# Mutational analysis of an antibody Fv against nitrogen regulatory protein P-II

The target was nitrogen regulatory protein P-II, a member of a family of signalling proteins that coordinate nitrogen metabolism.

Target sequence: MKKLVALNLELVVTIVDGGSGPDVIDITKGAGASGGTILHGRGAGVHDAGRFLGIEIEPEKDIVLTLVPESLTNKVLDALSVEMKLCQPGNGIAFVIDLDKVIGISKIAEYSKVVELDNLLDEDKR

Starting Fv: VH: EVQLVESGGGLVQPGRSLKLSCLASGSTSDILSMKWIRQAPGKGLEWVASIYANIDLAYYADTVKGRFTISRDNARNTLYLQMTSLRSEDTALYYCAAGEAGSGYGLPQFWGPGTVVTVSS VL: EIVLTQSPTTMAASPGEKVTLNCLASSSVDYITWYQQKSGASPKLWIYGTSKLASGVPNRFSGSGSGTSYSLAISSMEAEDVATYYCLHRGANGRNTFGAGTKLELK

The site comprised an acidic helix bearing D23 and D26, a second helix bearing E83 and M84, the G18–G19 loop, and strand residues including D17, H40 and D62. Binder residues carry the prefix H: (heavy chain) or L: (light chain), target residues carry none, and numbering is sequential along each chain. All structures and binding outcomes were computed, not measured.

In the starting design, which served as the first lead, H:Y52, H:Y59 and L:R90 engaged the acidic helix, H:L32 lay between D23 and E83, and L:Y31 reached H40 and D62.

## H:I55R/L:A92V

The H:I55R/L:A92V mutant improved predicted binding and became the current lead. In CDR-H2, isoleucine had rested against I27 and E83. Arginine formed a salt bridge with D78, lay along A79 and E83, and made a backbone hydrogen bond to E83. In CDR-L3, valine settled against P22 and I25, which alanine had only grazed. Charge pairing and fuller hydrophobic contact were both plausible contributors.

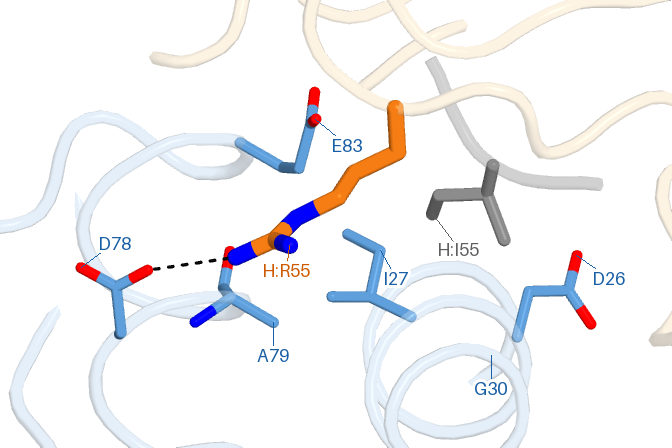
H:I55R near target D78, A79 and E83, with the old side chain gray, the new one orange and target residues blue. Each close-up shows one of several predicted models, with close polar atoms joined by dashes; only those that persist from model to model count as bonds in the text.

## H:D30W/H:L57M

Predicted binding was essentially unchanged by H:D30W/H:L57M, and the lead was retained. Tryptophan in CDR-H1 traded the aspartate's hydrogen bond to Q88 for packing against it. Methionine in CDR-H2 kept the leucine's contact with G30 and also reached I27. The added nonpolar contact brought no evident net benefit.

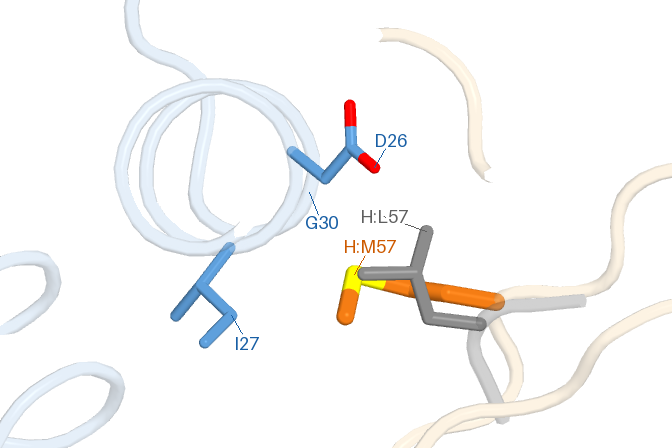
H:L57M with target D26, I27 and G30.

## L:D30G/L:Y31S

L:D30G/L:Y31S reduced predicted binding and was not kept. In CDR-L1, the aspartate had hydrogen-bonded to H40, while the tyrosine covered G18 and G19 and hydrogen-bonded to H40 and D62. Glycine and serine only brushed H40 and G19, respectively, and were probably too short to span the gap.

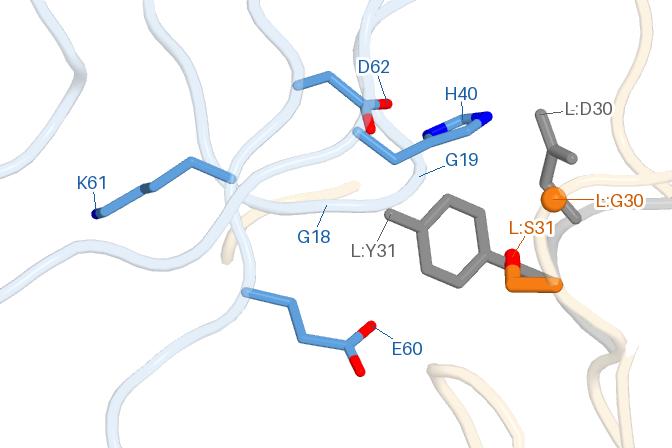
L:Y31S and L:D30G with target G18, G19, H40 and D62.

## H:Y59N/L:Y31K

With H:Y59N/L:Y31K, predicted binding was greatly reduced, so the lead stood. Asparagine in CDR-H2 lost the tyrosine's contact with D26. Lysine formed a salt bridge with E60 but gave up the contacts of L:Y31 with G18, G19, H40 and D62. The new ion pair apparently could not compensate for the missing aromatic rings.

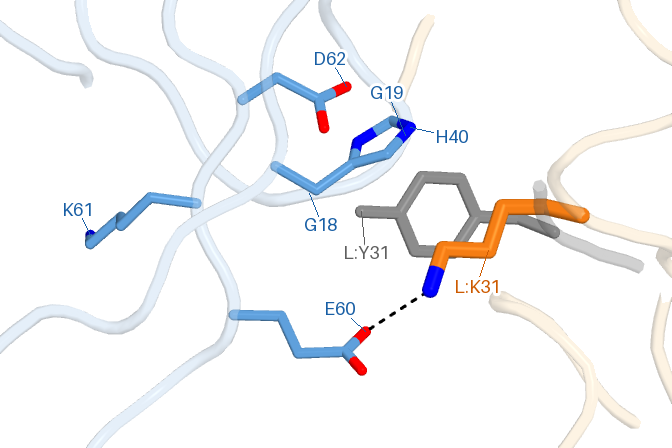
L:Y31K with target G18, G19, H40, E60 and D62.

## H:Y105Q/L:G49Y

H:Y105Q/L:G49Y left predicted binding about level and was not adopted. In CDR-H3, glutamine exchanged the tyrosine's contacts with D17 for a hydrogen bond to the G18 backbone and contact with G19. The new CDR-L2 tyrosine covered G18, G19 and E60, where glycine had scarcely reached E60. However, L:Y31 lost its G18 contact and H40 hydrogen bond, so gains and losses may have cancelled.

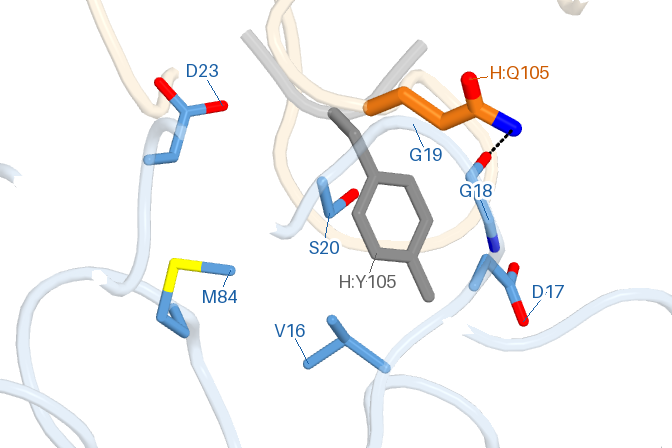
H:Y105Q with target D17, G18 and G19.

## H:L32V/L:G94K

A large reduction in predicted binding followed H:L32V/L:G94K, which was discarded. In the lead, the CDR-H1 leucine touched D23, E83 and M84, and the CDR-L3 glycine made a backbone hydrogen bond to D26. The mutant could not be placed reliably on the target, so contacts could not explain the loss.

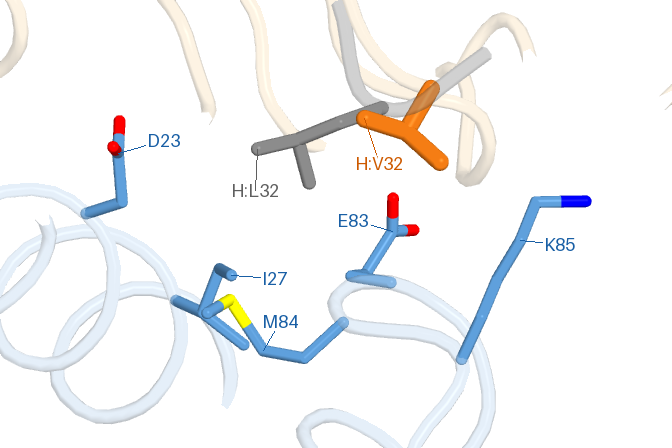
H:L32V with target D23, E83 and M84.

## H:A101V/H:Y105R

Predicted binding improved with H:A101V/H:Y105R, and this CDR-H3 mutant became the current lead. Valine kept the alanine's contacts with M84 and K85 and extended to N91. Arginine stayed against D17 but hydrogen-bonded to the G18 backbone instead. H:S29 gained a backbone hydrogen bond to K85, while the H:D30–Q88 hydrogen bond and L:R90–D26 salt bridge were lost. Better filling near N91 or positive charge near D17 may have helped; neither was tested alone.

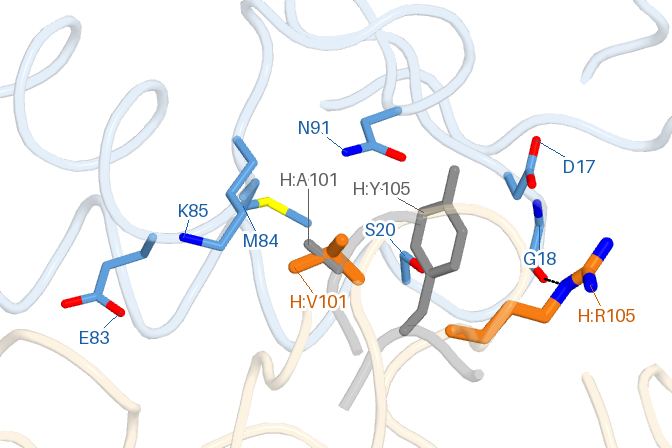
H:Y105R and H:A101V with target D17, G18, M84, K85 and N91.

## L:V92S/L:G94M

The L:V92S/L:G94M mutant showed reduced predicted binding and was set aside. Serine gave up the valine's contacts with P22 and I25 and only skimmed D26, whereas methionine preserved the glycine's backbone hydrogen bond to D26. Uncovering the nonpolar patch was a likely cost, although H:S103 also lost its backbone hydrogen bond to D17.

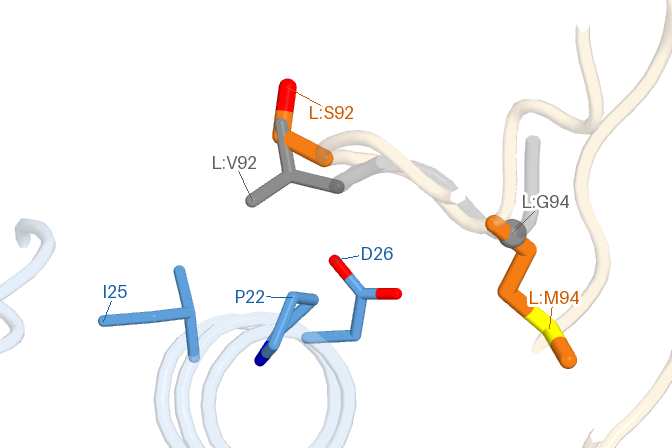
L:V92S and L:G94M with target P22, I25 and D26.

## H:Y52L/L:Y31V

H:Y52L/L:Y31V sharply reduced predicted binding and was not carried forward. The CDR-H2 tyrosine had hydrogen-bonded to D23 and D26 and leaned on I27, but leucine touched only D26. Valine retained only the G19 contact of L:Y31. Neither aliphatic side chain could donate a hydrogen bond to the target's aspartates, which may explain why the Fv shifted on the target.

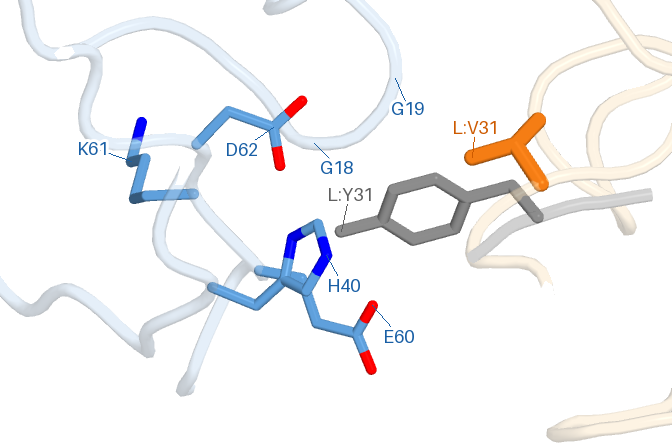
L:Y31V with target G18, G19, H40 and D62.

## H:L32E/L:G91N

Predicted binding was also greatly reduced by H:L32E/L:G91N, leaving the lead in place. Where leucine had fitted between D23 and E83, glutamate brought a negative charge close to D23. Asparagine in CDR-L3, like glycine, made only marginal contact with P22. Charge repulsion was therefore the more apparent explanation.

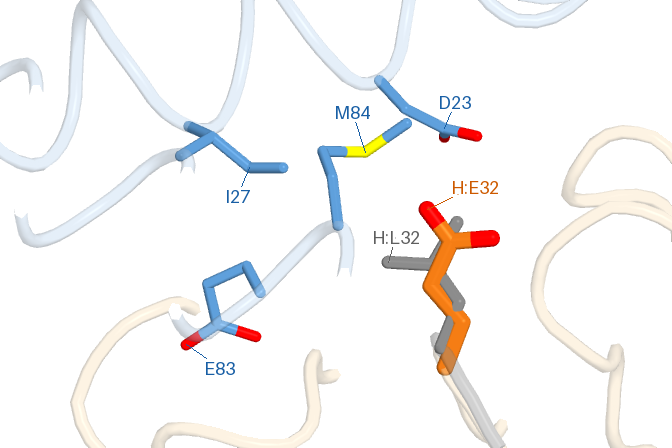
H:L32E with target D23 and E83.

## H:V101Y/L:G94K

For H:V101Y/L:G94K, the reduction in predicted binding was large, and the mutant was dropped. Tyrosine kept the valine's contacts with M84 and K85 but not N91, and lysine lost the glycine's backbone hydrogen bond to D26. H:L32 and H:A53 also disengaged from E83. The ring may have been too bulky, but L:G94K had now appeared in two strongly weakened mutants and was equally suspect.

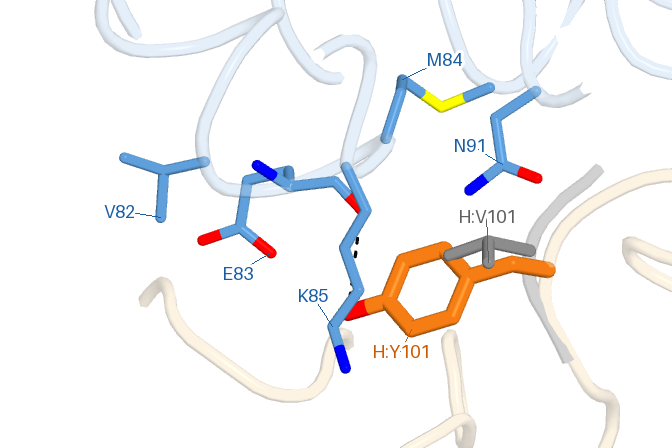
H:V101Y with target M84, K85 and N91.

## H:N54G/L:D30F

H:N54G/L:D30F had no appreciable effect on predicted binding, and the lead was kept. Glycine in CDR-H2 lost the asparagine's packing against V82 and E83 but preserved its backbone hydrogen bond to E83. Phenylalanine stayed against H40 without the aspartate's hydrogen bond. Neither original side chain appeared essential.

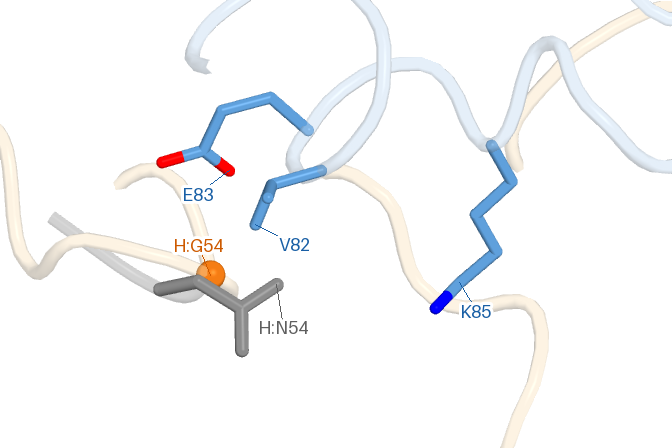
H:N54G with target V82 and E83.

## H:R55S/H:Y59N

Predicted binding remained about the same with H:R55S/H:Y59N, which was not adopted. Serine lost the arginine's packing against A79 and E83, but kept the backbone hydrogen bond to E83 and added another. Asparagine retained little of the tyrosine's D26 contact. This tolerance suggested that L:Y31K had driven the earlier H:Y59N/L:Y31K loss, and that arginine was dispensable at H:55, where its D78 salt bridge had already lapsed.

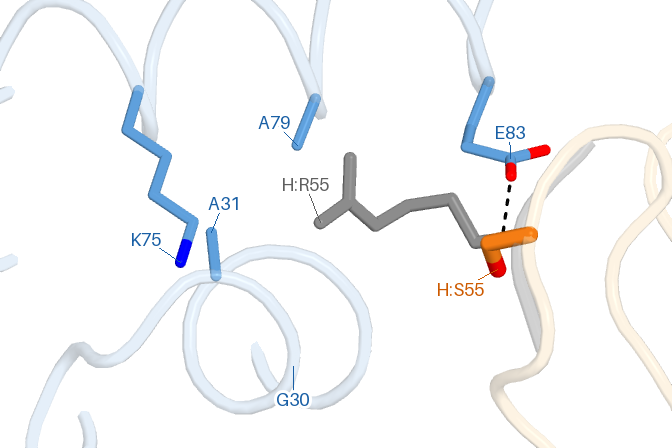
H:R55S with target A79 and E83.

## H:L32F/H:A53R

H:L32F/H:A53R reduced predicted binding and did not replace the lead. Phenylalanine added I27 and M84 to the leucine's contacts. Arginine in CDR-H2 kept the alanine's backbone hydrogen bond to E83 and bonded to the V82 backbone, but approached the positively charged K85. Repulsion or crowding may have outweighed these gains, and H:S103 and H:R105 both lost contact with D17.

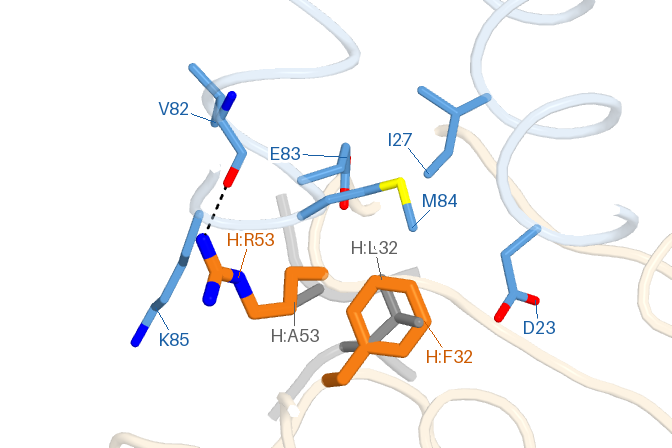
H:L32F and H:A53R with target D23, I27, V82, E83, M84 and K85.

## H:R105E/L:Y31L

With H:R105E/L:Y31L, predicted binding was markedly reduced, and the lead was retained. Glutamate touched G19 but lost the arginine's interactions with D17 and G18, plausibly because an acid was ill suited beside D17. Leucine hardly reached G19 and lacked the tyrosine's hydrogen bonds to H40 and D62, so hydrophobicity alone seemed insufficient there.

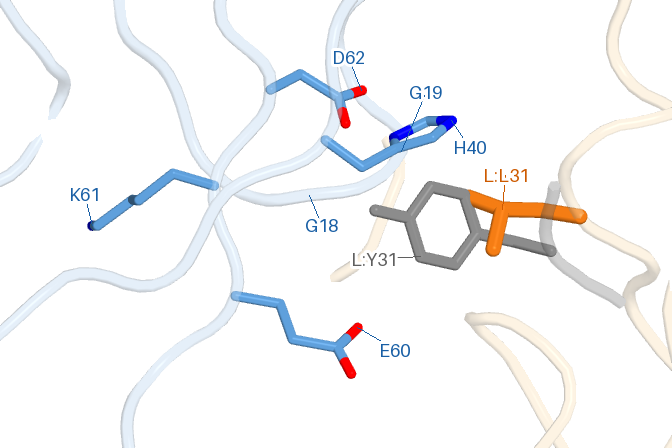
L:Y31L with target G18, G19, H40 and D62.

## H:Y52H/H:G102S

The H:Y52H/H:G102S mutant had reduced predicted binding and was not kept. Histidine retained the I27 contact but lost the tyrosine's hydrogen bonds to D23 and D26, probably for lack of reach. Serine in CDR-H3, like glycine, made only glancing contacts, although neighbouring H:S103 lost its backbone hydrogen bond to D17.

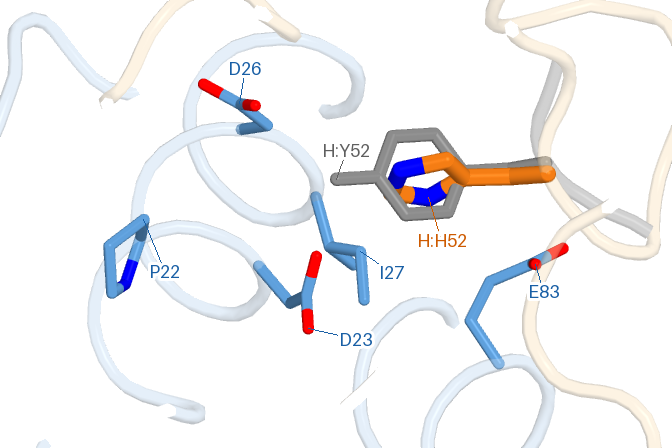
H:Y52H with target D23, D26 and I27.

## Final design and target preferences

The best design carried H:I55R/H:A101V/H:Y105R/L:A92V. Its predicted binding was greatly improved over the start, and its interface was modelled with confidence.

Final Fv: VH: EVQLVESGGGLVQPGRSLKLSCLASGSTSDILSMKWIRQAPGKGLEWVASIYANRDLAYYADTVKGRFTISRDNARNTLYLQMTSLRSEDTALYYCAAGEVGSGRGLPQFWGPGTVVTVSS VL: EIVLTQSPTTMAASPGEKVTLNCLASSSVDYITWYQQKSGASPKLWIYGTSKLASGVPNRFSGSGSGTSYSLAISSMEAEDVATYYCLHRGVNGRNTFGAGTKLELK

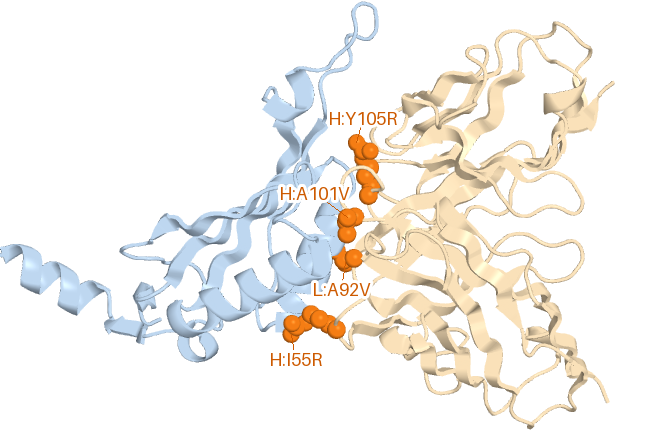
The final complex, with the target pale blue, the binder pale orange and side chains differing from the start as orange spheres.

Because mutations were paired, preferences at individual positions remained inferences. The predictions favored tyrosine at H:52 and L:31, with rings to cover the surface and hydroxyls able to reach D23/D26 and H40/D62, respectively. Every mutant replacing either had reduced predicted binding. They also favored moderately sized hydrophobic residues: leucine at H:32 between the helices, valine at L:92 against P22 and I25, and valine at H:101 against M84, K85 and N91. Arginine suited H:105 beside D17, and glycine was the safest choice at L:94, whose backbone bonded to D26. H:30, H:54, H:55, H:57, H:59 and L:30 appeared more permissive.

The predictions disfavored acidic side chains near D23 or D17, positive charge near K85 despite the largely acidic site, lysine at L:94, and large aromatic rings at H:32 or H:101.